The target is a winged helix-turn-helix DNA-binding domain protein from Schitoviridae.

Target sequence: MSVPNKIKALIEECGEVRVPTIRKHFPDLNQNTIRTALWRMTCDGMIKRAGYGLYSLNDGKRGYETYYHEVLAQLESGKPVYLDELVKLTRSTRSKVASRITYMRSLGIPIYSLGTNEECRYLLFEDE

Starting minibinder sequence: SEAARLAELQAFAEKQLRKVVRAVAEKNGEEPVDIDPAKLTEAEKEEILEKAEGVHINNPDITLGGKPQPARTQVKLLLATLAWPKEQQ

Computed backbone of the complex, before any changes:
């Protein structure tokens, strides 16, 4: 059984679970492996982030970091997206968008920066 | 307009690809070659990628979280950017 499916099964059993509980249940898994799996399952709609470090089954209601998924959705087409477009589309600020991108990068998601300042564009690009 | 931004993106990617190819040639001790990014054959793209292998160029215009990227990654990313509009069929 894959790591995402093992974590999802725990969430299904518990209903709602915090990351430290997931770590205790899977002590052999690297912390980044768990974080990446949770992030991808949340983006895919399999689970929902209900709060800081808190995950549940997706009940169709808006989750804790909704703008988080909106940024990723804009990048998934493979089109480079200008920073001001991300700010406008997510109804956020430049600082908050930058923070979300930094967090996604910390999870190993390859979001490249193209250009600087006003011409800065973001591109999701898998180099293998 | 969307068309204007697409043209700006293509111009950026072409300029960057020229810059990176020239920098790779310089690092390899080779004569600089002026390429036409709009007219590259698949064989030319493969040669550019092969020559970029193992080469590191500090290019502040293409980073991952502020970190410079290997030249091969920059080339792959730029070629993908130039191809994007054609894959919108």
């Amino acid at each position: 059984m894959s790591v995402p499916n093992k974590i999802k099964a725990l969430i299904e059993e518990c209903g709602e679970v915090r990351v430290p509980t997931i770590r205790k249940h899977f002590p052999d898994l690297n912390q980044n492996t768990i974080r990446t799996a949770l992030w991808r399952m949340t983006c895919d709609g399999m689970i929902k982030r209900a709060g800081y470090g808190l995950y549940s089954l997706n009940d169709g209601k808006r989750g804790y970091e909704t703008y988080y998924h909106e940024v990723l959705a804009q990048l998934e087409s493979g089109k480079p997206v200008y920073l001001d477009e991300l700010v406008k589309l997510t109804r956020s600020t430049r600082s908050k968008v930058a923070s979300r991108i930094t967090y996604m990068r910390s999870l190993g998601i390859p979001i490249y920066s193209l250009g600087t300042n006003e011409e800065c564009r973001y591109l999701l690009f898998e180099d293998e | 307009s969307e068309a204007a931004r697409l043209a700006e993106l293509q111009a950026f990617a072409e300029k960057q690809l020229r810059k990176v190819v020239r920098a790779v040639a310089e690092k390899n001790g080779e004569e600089p070659v002026d390429i036409d990014p709009a007219k590259l054959t698949e064989a030319e793209k493969e040669e550019i990628l092969e020559k970029a292998e193992g080469v590191h160029i500090n290019n502040p215009d293409i980073t991952l979280g502020g970190k410079p990227q290997p030249a091969r990654t920059q080339v792959k990313l730029l070629l993908a950017t130039l191809a994007w509009p054609k894959e919108q069929q």

All structures and binding outcomes described here were computed, and none was measured.

The first mutant combined F12W, V55L, L64P and A80D, and showed a predicted loss in affinity relative to the starting design. The binder's loop residue Leu64 had rested against target Pro110, Ile111 and Tyr112, whereas proline reached only Arg105. Aspartate at position 80, in the third helix, gave up alanine's contact with target Phe125, and tryptophan at 12, in the first helix, lost target Arg121. The pose shifted, perhaps because several anchors were disturbed together.

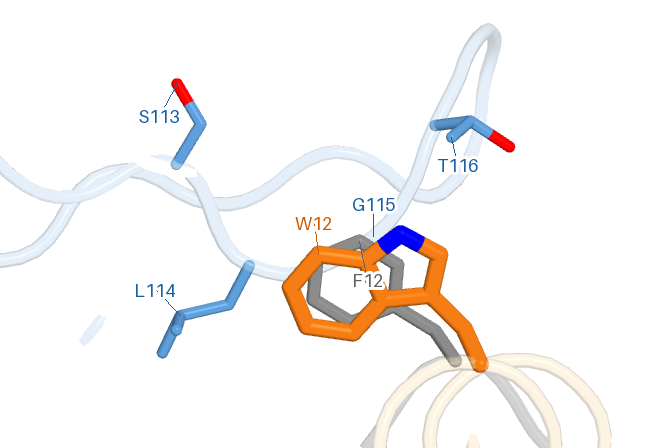
F12W near target Ser113, Leu114, Gly115 and Thr116, with the old binder laid onto the new pose (old side chain gray, new one orange, target residues blue). The close-ups each come from a single predicted structure, whose polar contacts are dashed; the text follows the consensus of the predictions, so the two can differ.

With F12Y, L64A and K76N, the modelled interaction lost strength against the starting design. The binder's Tyr12 added a hydrogen bond to the backbone of target Gly115, but its Ala64 retained only target Tyr112. In the third helix, asparagine replaced lysine's salt bridge to target Asp127 with a hydrogen bond. Reduced packing and charge pairing probably outweighed the addition.

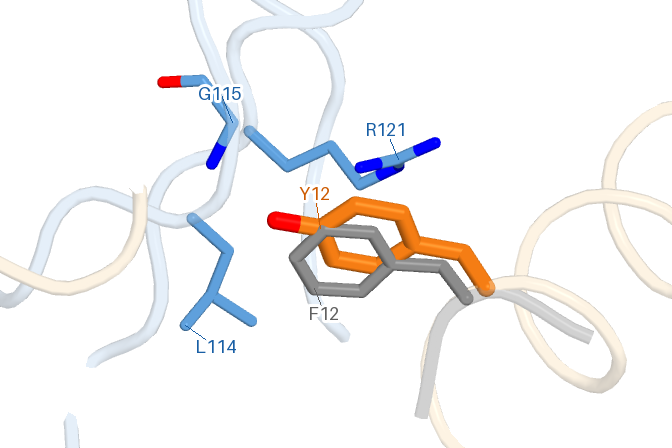
F12Y beside target Leu114, Gly115 and Arg121.

Carrying V24M, L77I and A80M, the binder was predicted to attach more firmly, and this mutant became the current lead. Its Ile77, in the third helix, kept leucine's contacts with target Tyr112, Leu114, Leu123 and Phe125. The long, flexible methionine at 80 reached target Leu123 as well as Phe125, plausibly covering this hydrophobic strand surface more fully. Binder position 24 made no lasting contact.

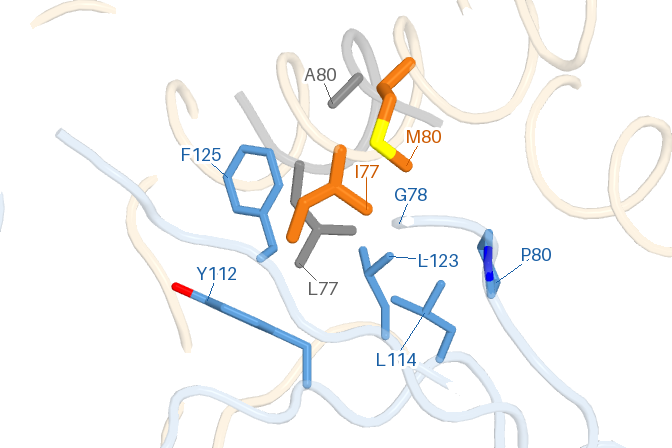
L77I and A80M against target Tyr112, Leu114, Leu123 and Phe125.

R5N, E8Y and T73Y were evaluated next, and gave a far looser predicted binder than the current lead. In the first helix, losing Arg5 removed packing against target Tyr82 and a salt bridge to Asp84. In the third, tyrosine lacked threonine's hydrogen bond to target Asp127. New contacts from binder Asn5 and Tyr8 to target Arg121 apparently did not compensate.

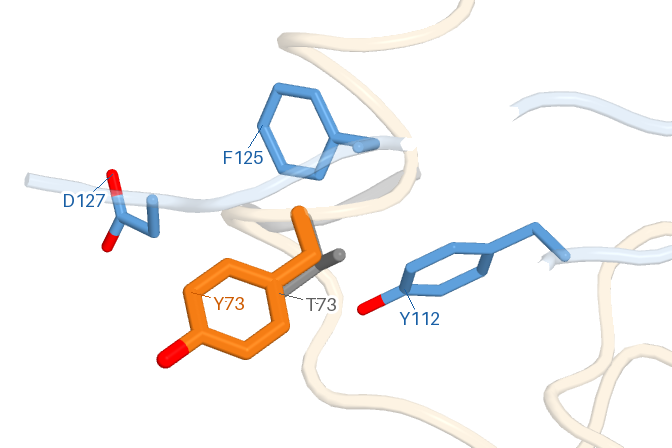
T73Y near target Tyr112, Phe125 and Asp127.

After T41D, L64N, I77L and T81F, computed affinity fell below that of the current lead. The binder's polar Asn64 hydrogen-bonded to target Arg105 but left Pro110 and Ile111. Its Phe81 met target Pro80, Leu114 and Leu123, while its Leu77 lost those same leucines, suggesting that the ring displaced a neighbour's packing.

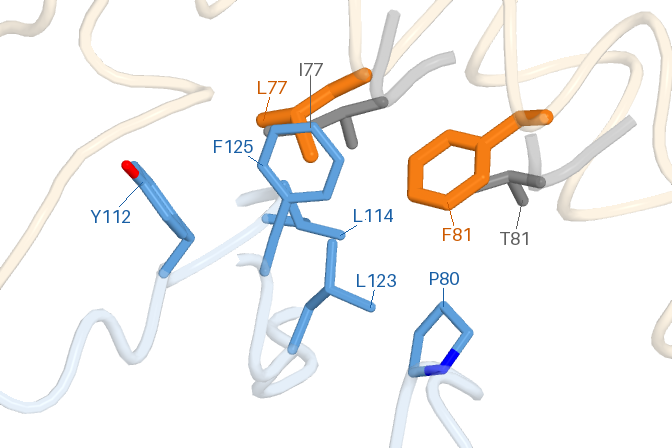
I77L and T81F among target Pro80, Tyr112, Leu114, Leu123 and Phe125.

The interaction made by the L9D, F12Y, G65D and W84Q mutant was predicted to weaken relative to the current lead. Binder position 9 traded hydrophobic contact with target Pro80 for a salt bridge to Arg121. Glutamine at 84 surrendered tryptophan's hold on the target loop from Ser77 to Lys79. The added polar contacts seemed a poor exchange for this packing.

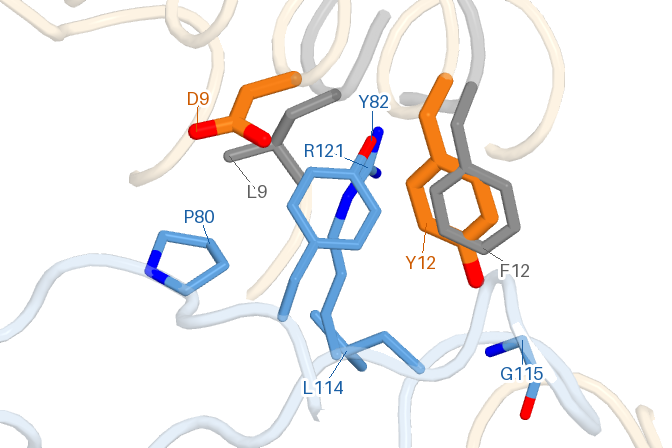
F12Y and L9D with target Pro80, Tyr82, Leu114, Gly115 and Arg121.

Bearing E8G, H56K, T81I and P85L, the binder was expected to hold the target more firmly, and became the current lead. Glycine at 8 sacrificed a hydrogen bond to target Tyr82 but removed a negative charge near target Glu119, probably easing repulsion. Isoleucine at 81 settled against target Pro80, which threonine had only grazed. Binder positions 56 and 85 had no steady partners.

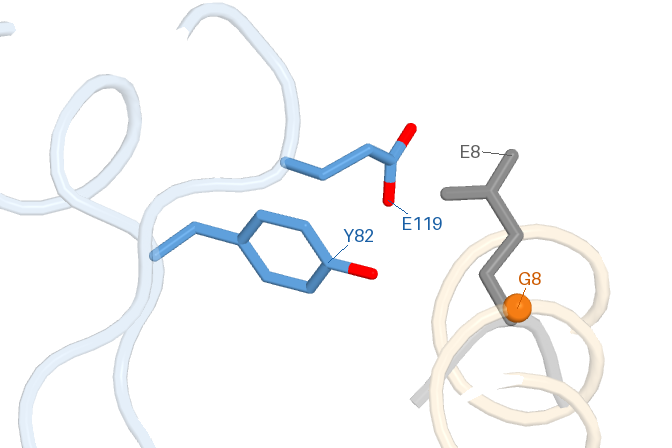
E8G beside target Tyr82 and Glu119.

The mutant with G8A, L64I, I77L and M80A was a looser predicted binder than the current lead. Shortening the binder's Met80 lost target Leu123 and left only a glancing contact with Phe125, a likely cost. Its Ile64 exchanged target Ile111 for Arg105, while its Leu77 kept the same partners as isoleucine.

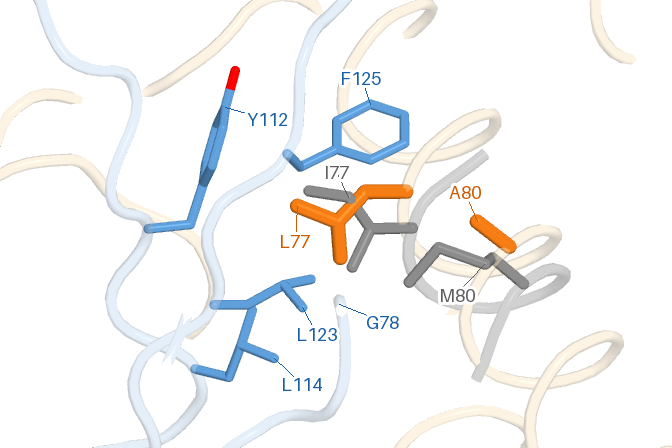
I77L and M80A facing target Tyr112, Leu114, Leu123 and Phe125.

After D61S, G65A, K76I and I81A, the binder showed a large predicted loss in affinity against the current lead. Its Ile76 still touched target Phe125 but could not pair with Asp127, and its Ala81 fell short of target Pro80. These losses seemed the likelier causes, since binder position 61 kept its bond to target Gly115, which involved only backbone atoms.

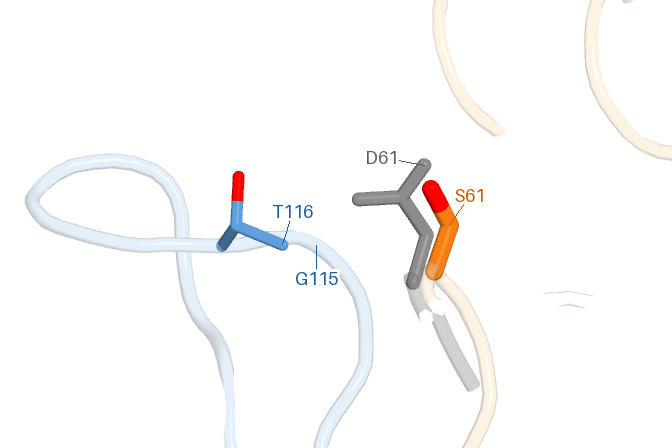
D61S next to target Gly115 and Thr116.

With F12V, Q69F, K76Y and M80W, the computed interaction was far weaker than that of the current lead. No reliable pose emerged, so new contacts could not explain the result. The mutations did remove the ring that had lain against target Leu114 and the charge that had paired with target Asp127.

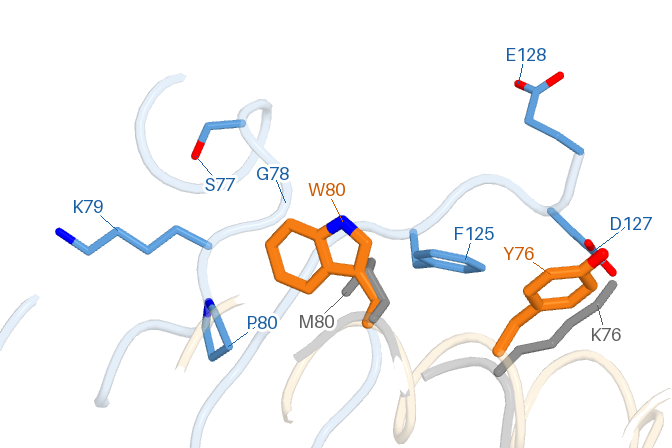
M80W and K76Y with target Gly78, Lys79, Phe125 and Asp127.

Carrying G65W, I77W and M80V, the binder was predicted to attach far less firmly than the current lead. Its placement on the target was again uncertain. Tryptophan may have been too bulky for the site occupied by binder Ile77, although no dependable contacts were available to test that idea.

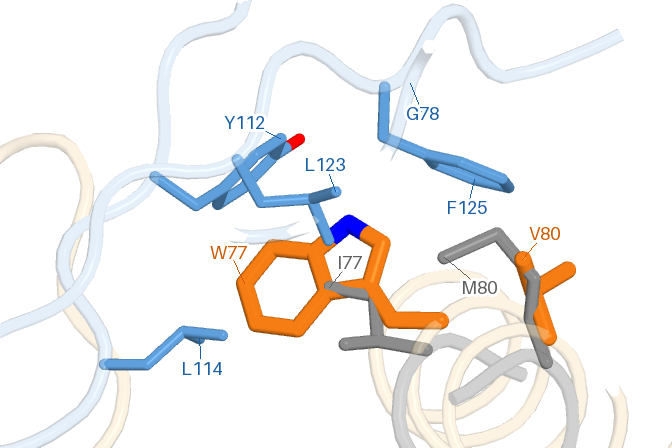
I77W and M80V with target Tyr112, Leu114, Leu123 and Phe125.

Evaluation of I62Y, Q69W and K76N gave a much looser predicted binder than the current lead. The larger aromatic loop residues found no new partners, and binder Asn76 offered target Asp127 a hydrogen bond in place of a salt bridge. Binder Phe12, Leu64 and Ile77 also lost contacts, suggesting a poorer fit across the interface.

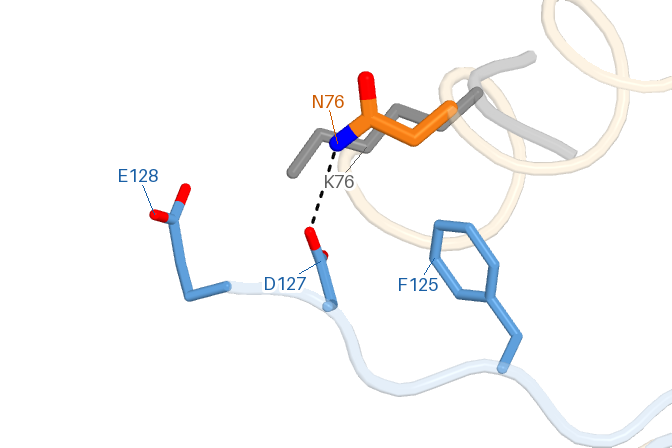
K76N near target Phe125, Asp127 and Glu128.

After V33T, I35V, L64M and Q69P, the binder showed a predicted gain in affinity and became the current lead. Its Met64 kept target Pro110, Ile111 and Tyr112 while extending to Arg105. Proline at 69 preserved contact with target Tyr112 and may have stiffened the loop. Binder positions 33 and 35 made no steady contact, though no mutation's share was isolated.

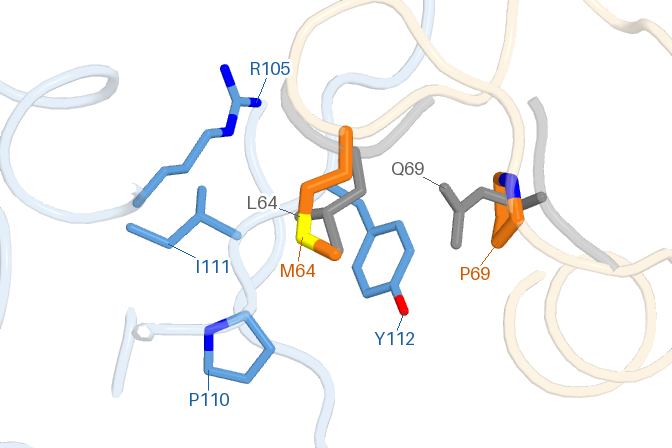
L64M and Q69P against target Arg105, Pro110, Ile111 and Tyr112.

The modelled interaction of the R5M, I77L, M80I and W84F mutant lost strength against the current lead. The binder's Met5 stayed against target Tyr82 but could not form arginine's salt bridge to Glu85, a plausible cost. Its Ile80 touched target Phe125 instead of Leu123, and its Phe84 added target Pro80 without rescuing the mutant.

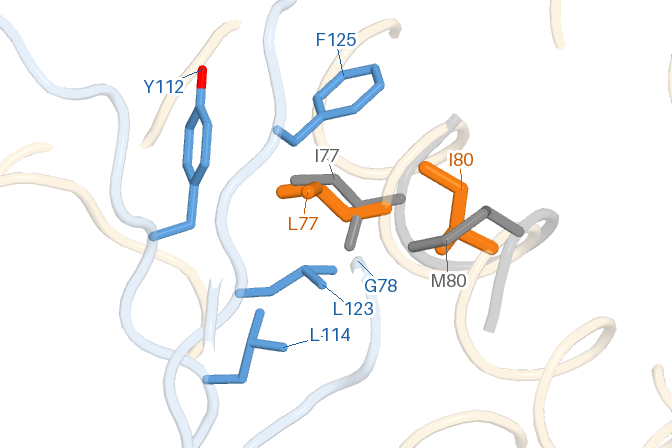
I77L and M80I beside target Tyr112, Leu114, Leu123 and Phe125.

With M64I, G65Y and M80H, the binder was expected to attach about as firmly as the current lead, which was retained. Its Ile64 lost target Arg105, but its Tyr65 leaned on that residue and hydrogen-bonded to its backbone. Histidine at 80 touched target Leu123 and Phe125 and bonded to the Gly78 backbone. Gains and losses may have cancelled.

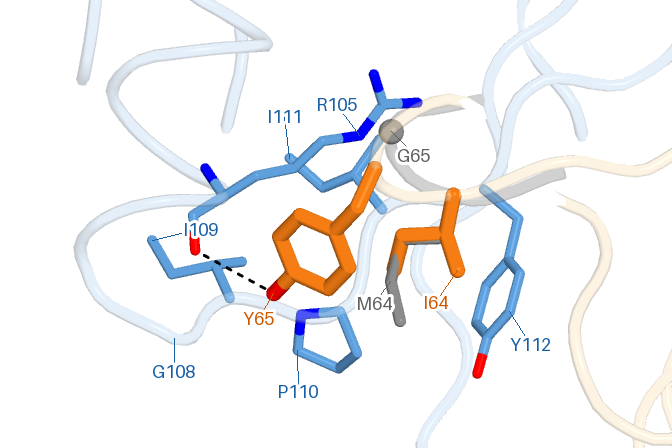
M64I and G65Y near target Arg105, Pro110, Ile111 and Tyr112.

P60A, I62T, T73D and K76E together produced a far looser predicted binder than the current lead. The binder's Thr73 had hydrogen-bonded to target Asp127, and its Lys76 had formed salt bridges with target Asp127 and Glu128. Both replacements put negative charge beside that aspartate, probably turning attraction into repulsion.

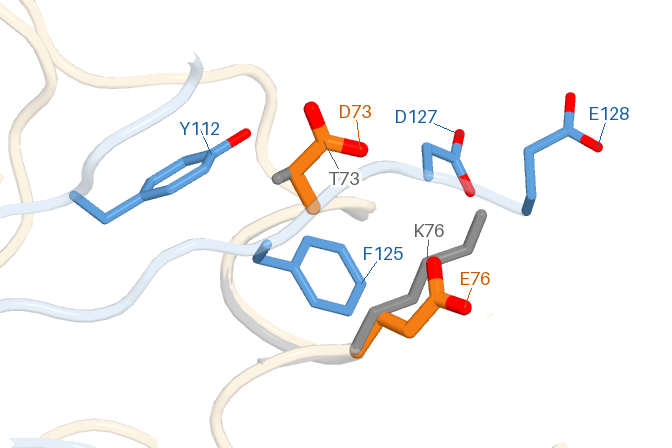
T73D and K76E facing target Tyr112, Phe125, Asp127 and Glu128.

The best design overall carried V24M, L77I and A80M, then E8G, H56K, T81I and P85L, then V33T, I35V, L64M and Q69P. It had a confidently modelled interface and was predicted to bind far better than the starting design.

Final sequence: SEAARLAGLQAFAEKQLRKVVRAMAEKNGEEPTDVDPAKLTEAEKEEILEKAEGVKINNPDITMGGKPPPARTQVKILLMILAWLKEQQ

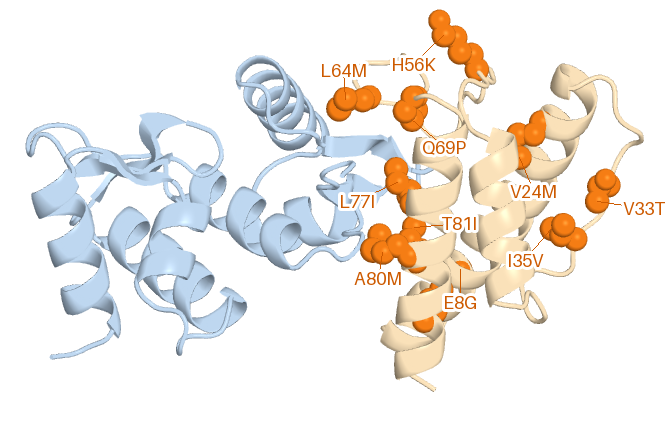
The whole final complex, with the target pale blue, the binder pale orange and side chains that differ from the start as orange spheres.

The predictions favored a binder that covered the target's hydrophobic strand surface of Tyr112, Leu114, Leu123 and Phe125 and matched the charges around it. Because mutations came in groups, each positional preference remains an inference. On the binder, the favored packing came from phenylalanine at 12, isoleucine at 77 and methionine at 80, where histidine was also tolerated in one combination. Leucine at 9, isoleucine at 81 and tryptophan at 84 covered the target loop around Lys79 and Pro80. The binder's own loop made backbone hydrogen bonds from positions 61 and 63 to target Gly115 and Ser113, and did best with a sizeable nonpolar side chain such as methionine at 64.

At the edges, the predictions favored binder Thr73 and Lys76 opposite target Asp127, binder Arg5 opposite target Tyr82 and Glu85, and glycine at 8, which avoided a like charge near target Glu119. They disfavored combinations that removed the positive charge at 76, placed acids near target Asp127, put small or polar residues at 64, or introduced tryptophan at 77 or 80. Extra hydrogen bonds and salt bridges generally did not make up for lost hydrophobic packing.